Reshaping a small helical binder for a rubrerythrin family protein

A lone phenylalanine sits on a strand beside several helices in our target, a rubrerythrin family protein from Eubacteriales. Around it, the site mixes nonpolar side chains with arginines, histidines and acids.

The target sequence is: MMNRKNGPMPRRAEPERQVIAVTDPSPYPPVEVDQKNTHLLVPLSLDLASASGELTAIYQYIYQSILLQESYPVIADTLRRIAIVEMHHMNILGQIMVKLGGSPRAISQFGGRATPWNGTMPSYTKEIKQMLQVDLKSEQDTYHRYLLQAHRISDPNISSILRRIALDEEIHIKIFERFLTEL

The starting binder, 68 residues long, is: RIDIEEFVEENRDEIEDLLDSGKYTLFQIALKLEDKLREAAGDDLDEDDFEELFEEFYDVMYKQFWRR

Here is the predicted structure of the unmutated complex.
């Protein structure tokens, strides 16, 4: 009859059994810097707060998760969990900036200009295929950007952190490729 | 001191052609222009200084072209 009887019942597979891993299992390296270097504050502030940075990704994925919750609940849940990973990245980048002698304000700075992060920077497309296509392109670019920074930056502490963060972005690429194929 | 906005404008046709091909992300196009950027910037930058410059270049490109 109905499964409303008191007491535990064996459960069939639930949708949450398909929880998609959104982060690499290895630990993040310690947040250390060898010495203060104000030139590195520019690329890190852009990683954090530019239109292409972590803060944009965080809000964009939350926006998409909200819109997709009813029609695509697995994708919506995955986007929320990816956004949490990007918050981790933002926290790490901000800690590096403090150790370099800077401030992790939501402001990107270069050439004597300060550009505050603002709400026009995320993509607000409403169609799921377009959402996922934008997300894939962003993750691909972020992945390669972090690897390039890791290669160029001379501080091995910062370099190792950026390589580790890039592993998460590679996982996100695979997730978005999978979603686009299965859509 | 290189003017990044002018550098992007001088290379606009190449950037747009590569974008229109559909084969490259915007960051991949920035990588394709790296050698030109190094020449325009001069040979006396260490890698940390060049990284700063490259990220400024990518940000200008992103602001101008991302909506592709």
């Amino acid at each position: 009859m109905m499964n409303r009887k008191n007491g535990p019942m064996p459960r069939r597979a639930e949708p949450e059994r398909q929880v998609i891993a959104v982060t690499d299992p290895s630990p993040y390296p310690p947040v250390e810097v060898d010495q203060k270097n104000t030139h590195l504050l520019v690329p890190l502030s852009l990683d954090l707060a530019s239109a292409s940075g972590e803060l944009t990704a965080i809000y964009q994925y939350i926006y998409q998760s909200i819109l997709l919750q009813e029609s695509y609940p697995v994708i919506a849940d995955t986007l929320r969990r990816i956004a949490i990973v990007e918050m981790h990245h933002m926290n790490i980048l901000g800690q590096i900036m403090v150790k370099l002698g800077g401030s992790p304000r939501a402001i990107s700075q270069f050439g004597g200009r300060a550009t505050p992060w603002n709400g026009t920077m995320p993509s607000y497309t409403k169609e799921i295929k377009q959402m996922l296509q934008v997300d894939l392109k962003s993750e691909q670019d972020t992945y390669h950007r972090y690897l390039l920074q890791a290669h160029r930056i001379s501080d091995p502490n910062i370099s190792s952190i950026l390589r580790r963060i890039a592993l998460d972005e590679e996982i996100h690429i695979k997730i978005f490729e999978r979603f686009l194929t299965e859509l | 001191r290189i003017d990044i906005e002018e550098f992007v404008e001088e290379n606009r046709d190449e950037i747009e052609d590569l974008l229109d091909s559909g084969k490259y992300t915007l960051f991949q196009i920035a990588l394709k222009l790296e050698d030109k950027l190094r020449e325009a910037a001069g040979d006396d930058l260490d890698e940390d200084d060049f990284e700063e410059l490259f990220e400024e270049f990518y940000d200008v490109m992103y602001k101008q072209f991302w909506r592709r």

Each round makes one substitution in the binder and compares it with the baseline, the best design so far. All structures and binding outcomes here are computed, and none has been measured.

Problem: What is the expected binding outcome of E52Q?

Solution: Probably improved binding. In the binder's third helix, E52 rests against the target's H39 and V42. Glutamine keeps V42 and trades H39 for P43, while the binder's R67 gains a hydrogen bond to the backbone of target T120. A neutral amide may suit this valine and proline patch better than a charge does. E52Q joins the baseline.

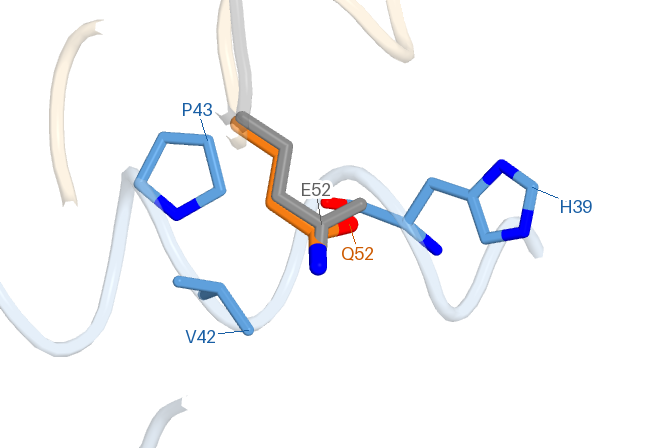
E52Q near target H39, V42 and P43, with the old side chain gray, the new one orange and target residues blue. These views use one predicted model apiece and draw its polar contacts as dashes; the text follows the consensus of the predictions, so the two can differ.

Problem: Going by the prediction, is F54W something I'd regret ordering?

Solution: Probably, since predicted binding gets much worse. F54, in the third helix, makes a nonpolar contact with the target's L148. With tryptophan, the binder cannot be placed reliably. The larger ring may not fit the space that phenylalanine fills, so F54 stays.

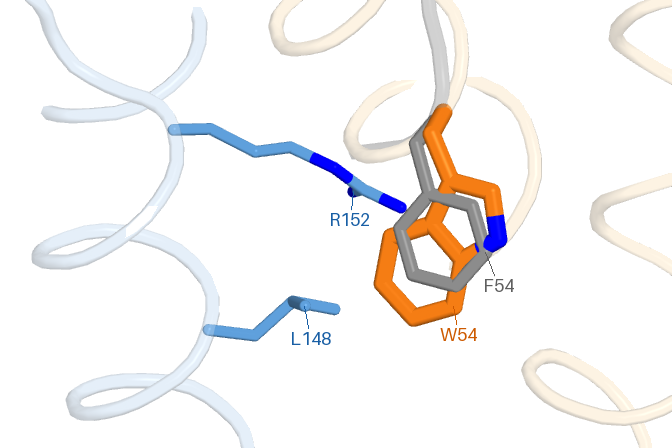
F54W laid onto the baseline pose, near target L148 and R152.

Problem: Is D59M a predicted gain, loss or neutral change for binding?

Solution: A large loss. D59, also in the third helix, lies against the target's L46 and F110. Methionine looks like a natural partner for those greasy residues, yet the variant has no dependable bound structure. The contacts don't explain why, and the aspartate remains.

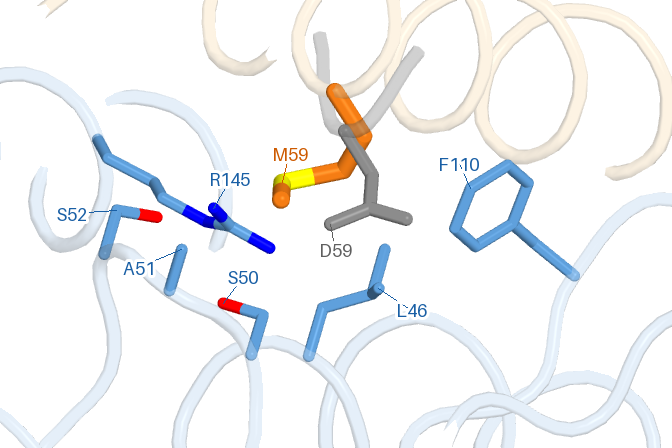
D59M with target L46, F110 and R145 among the surrounding residues.

Problem: Does E47D reduce the binder's predicted affinity?

Solution: Yes, it seems to decrease. From the third helix, E47 forms a salt bridge with the target's R152. Aspartate has the same charge but is one carbon shorter, and it only grazes the arginine, so reach probably matters. The binder also loses D49's contact with target H39 and the hydrogen bonds from its E51 and K63 to target Q149 and T115. E47 is kept.

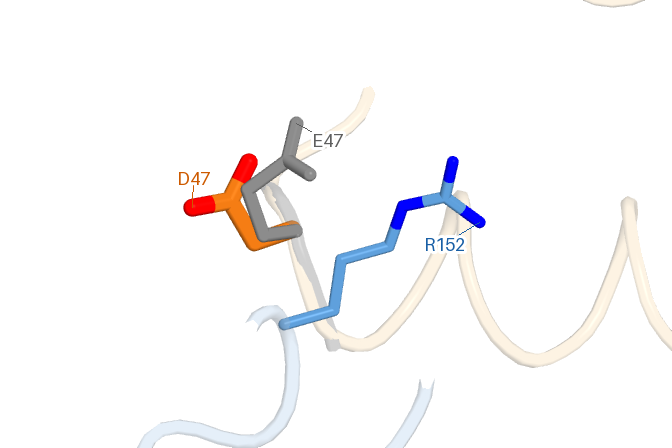
E47D beside target R152.

Problem: Up, down or flat: predicted binding after E56A?

Solution: Down. The third helix's E56 leans on the target's V42 and F110, whereas alanine reaches only F110. Binder I4 picks up contact with F110 and binder Y58 gains a hydrogen bond to target D141, but these evidently don't compensate. Glutamate's longer side chain may help cover the nonpolar surface, and it stays.

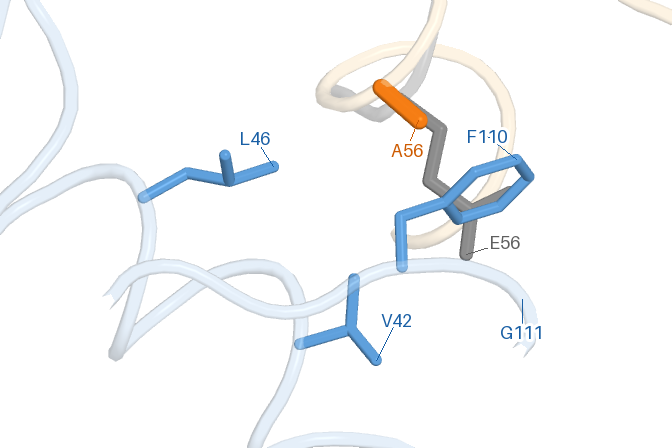
E56A near target V42, L46, F110 and G111.

Problem: Judge the E34R variant: does modelled binding drop?

Solution: Yes, sharply. E34, in the binder's second helix, makes a salt bridge with the target's R152. The arginine variant's position on the target is uncertain. Reversing the charge likely turns attraction into repulsion, and the baseline retains E34.

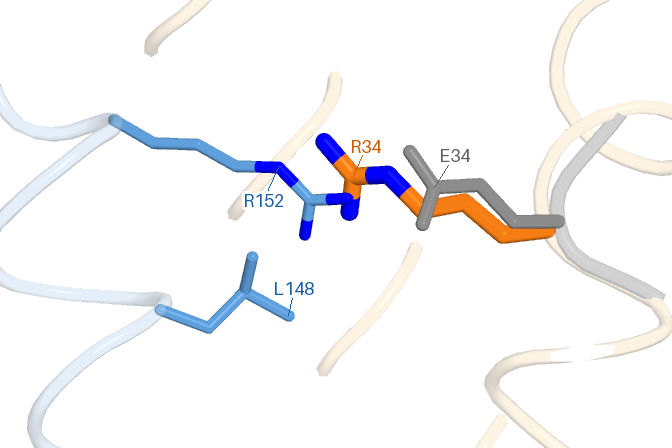
E34R laid onto the baseline pose, near target L148 and R152.

Problem: What binding outcome should we expect from E51R?

Solution: Probably much weaker binding. In the third helix, E51 nestles against the target's P43, Q149 and R152, with a hydrogen bond to the glutamine and a salt bridge to the arginine. No credible binding arrangement emerges after the substitution. A positive charge probably sits badly beside R152 in this pose, so E51 remains.

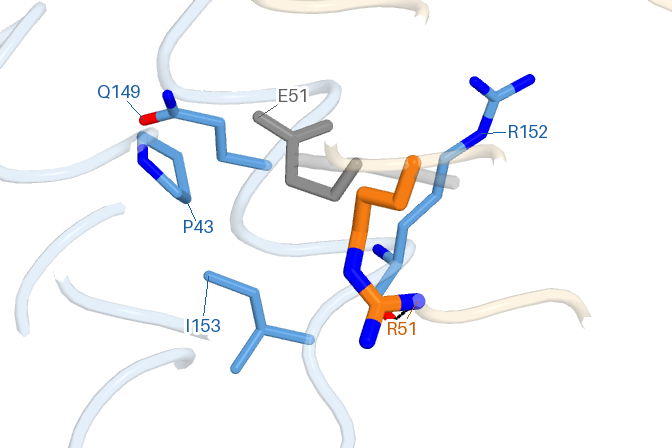
E51R among target P43, Q149, R152 and I153.

Problem: Would the prediction make me regret ordering D48S?

Solution: Probably, as modelled binding falls steeply. D48, early in the third helix, touches the target's L40 and hydrogen bonds to both the side chain and backbone of its S154. The serine variant has no trustworthy placement. Serine can hydrogen bond too, but it may lack the reach or charge to stand in for aspartate, and it is set aside.

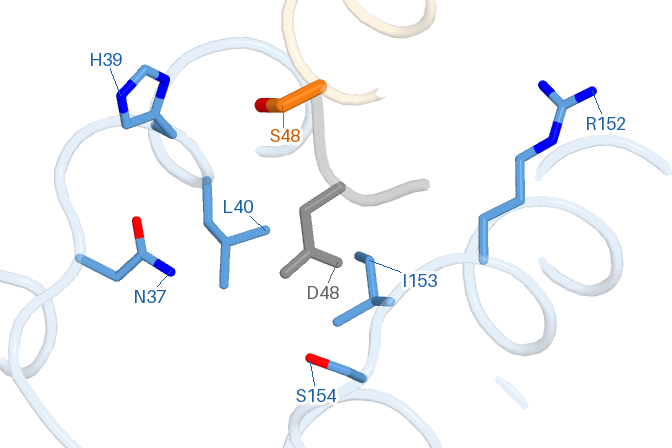
D48S with target N37, H39, L40 and S154 nearby.

Problem: Gain, loss or neutral: how is K63E predicted to affect binding?

Solution: A large loss. K63, late in the third helix, lies along the target's T115 and hydrogen bonds to it. Glutamate leaves the complex poorly defined. It cannot donate a hydrogen bond as lysine does, and it adds negative charge to an already acidic helix. Either could contribute, and K63 stays.

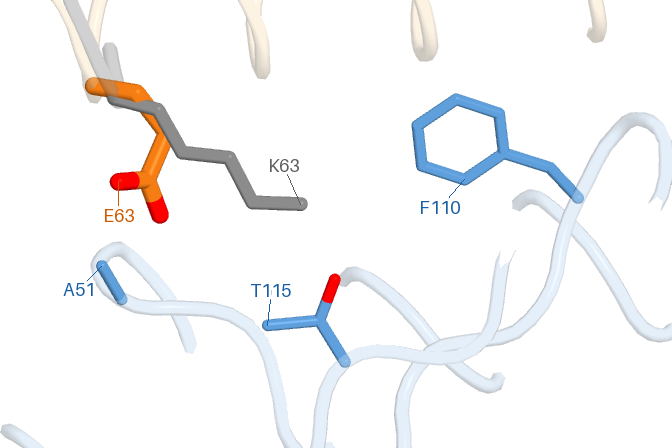
K63E near target A51, F110 and T115.

Problem: Is D48P expected to reduce affinity?

Solution: Yes, affinity seems to decrease. Proline cannot make the hydrogen bonds that the binder's D48 forms with target S154, and it constrains the helix backbone. How this variant would dock is unclear. With serine also faring poorly, the aspartate's polar contacts look like the common factor. D48 is retained.

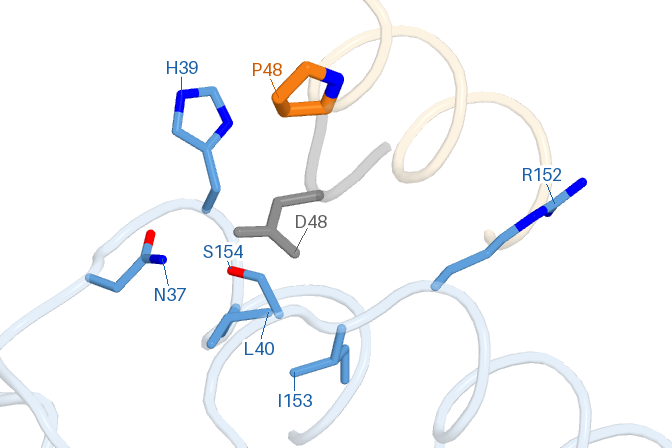
D48P with target N37, H39, L40 and S154 nearby.

Problem: Does predicted binding go up, go down or stay flat after R67F?

Solution: Down. R67, in the binder's tail, hydrogen bonds to the backbone of target T120. Phenylalanine has no polar group to do that job, and its variant settles into no reliable pose. Losing this tether is a plausible cause, so the arginine stays.

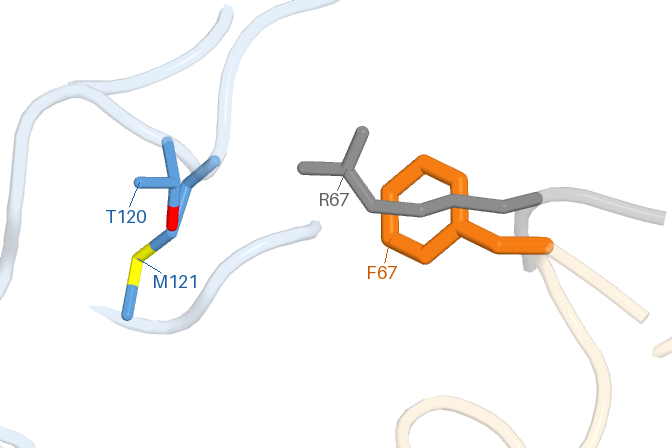
R67F beside target T120 and M121.

Problem: Judge the E55W variant: does predicted binding drop?

Solution: No, it climbs a long way. In the middle of the third helix, E55 touches the target's P43 and R145, forming a salt bridge with R145 and a hydrogen bond with target Q149. It also sits close to a like charge, the target's D47. Tryptophan gives up those polar bonds and spreads across the target's V42, P43, L46, F110, R145 and Q149. Covering this largely nonpolar patch while removing a repulsion probably outweighs the lost salt bridge.

The whole binder shifts as well. Its T25 gains contact with target Q140, its L26 backbone hydrogen bonds to target D141, and its F27 settles against target L148 while losing its packing against D141. Binder E5 loses a salt bridge to target R113, and binder R38 no longer sits near the like charge of target R152. E55W joins E52Q in the baseline.

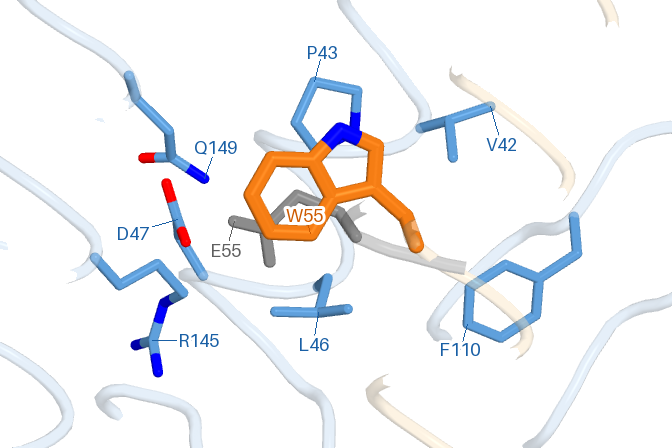
E55W among target V42, P43, L46, D47, F110, R145 and Q149.

Problem: What is the expected effect of E51A on binding?

Solution: Probably diminished binding. In the shifted pose, the binder's E51 only brushes target P43, and alanine makes no lasting contact. So little changes that the contacts don't explain the decline. The acid might help through longer-range attraction to the target's arginines, and it stays.

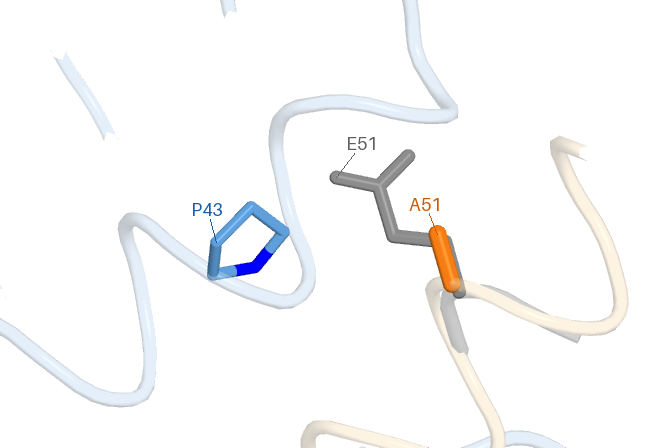
E51A near target P43.

Problem: On predicted binding, would I regret ordering E51K?

Solution: Probably, because it gets worse. Lysine gives up the binder's slight touch on target P43 and finds no stable partner. The backbone of binder R68 gains a hydrogen bond to target K137, but binder Y58 loses one to target S52, and binder K63 leaves target A51. Arginine, alanine and lysine all remove the negative charge here, which suggests it is useful even without a salt bridge. E51 is kept.

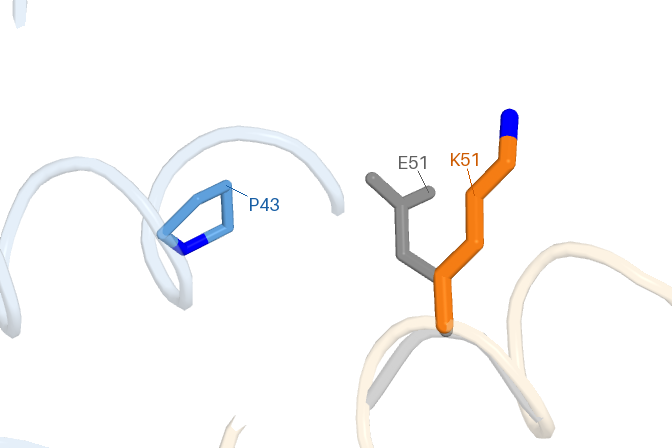
E51K near target P43.

Problem: Label T25H as a predicted gain, loss or neutral change for binding.

Solution: A large loss. T25, in the loop just before the binder's second helix, tucks against the target's Q140 and D141 and hydrogen bonds to D141. With histidine, the bound arrangement is doubtful. The ring may be unable to mimic threonine's compact shape and hydroxyl placement, so T25 remains.

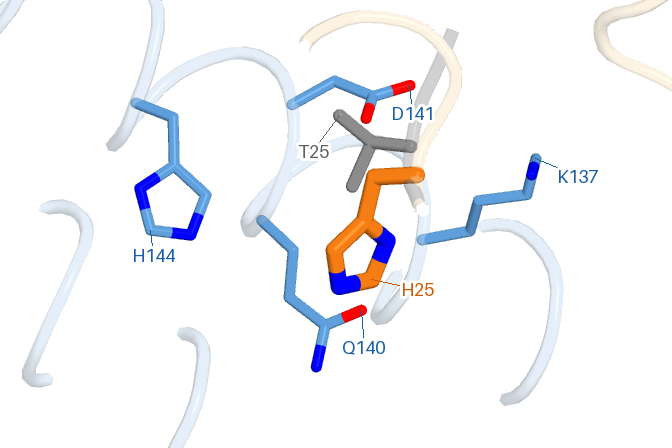
T25H near target K137, Q140, D141 and H144.

Problem: Does T25N lower the computed affinity?

Solution: Yes, it seems to fall greatly. Asparagine is closer to threonine in size and could in principle hydrogen bond to target D141, yet no convincing complex results. Taken with histidine, this suggests that the loop needs threonine's particular geometry, and that polarity alone is not enough. The baseline is unchanged.

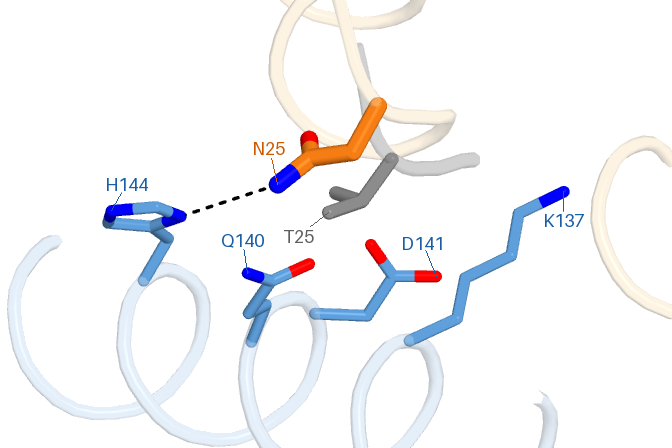
T25N near target K137, Q140, D141 and H144.

The best design overall carries E52Q and E55W. It is predicted to bind far better than the starting binder, with a confidently modelled interface.

Its sequence is: RIDIEEFVEENRDEIEDLLDSGKYTLFQIALKLEDKLREAAGDDLDEDDFEQLFWEFYDVMYKQFWRR

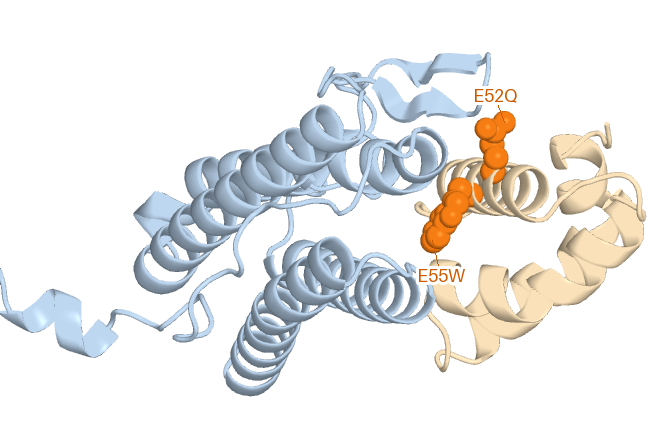
The final complex, with the target pale blue, the binder pale orange and the substituted side chains as orange spheres.

So what does this target want? The predictions favor a large aromatic side chain at binder position 55, covering the patch around the target's V42, P43, L46 and F110. Beside it, they favor neutral glutamine at 52, which ends up touching target V42 and hydrogen bonding to the backbone of target G111. Binder E56 and D59 flank target F110, with E56 also forming a salt bridge to target R113.

The target's D141 gathers hydrogen bonds from the binder's T25 hydroxyl, the L26 and F27 backbone, and Y58. Nearby, binder F27 and L31 give target L148 nonpolar partners, and binder E34 pairs with target R152. Toward the binder's tail, Y62 and K63 meet target A51, and R67 donates a hydrogen bond to the backbone of target T120.

The predictions also favor keeping the binder's acids at 47, 48 and 51, though they were tested mostly before the pose shifted. They disfavor positive charge at 34 or 51, shorter side chains at 47 or 56, replacing K63 with an acid or R67 with an aromatic, and swapping T25 for histidine or asparagine. Greasy bulk is no general recipe either: tryptophan at 54 and methionine at 59 both sharply weaken predicted binding.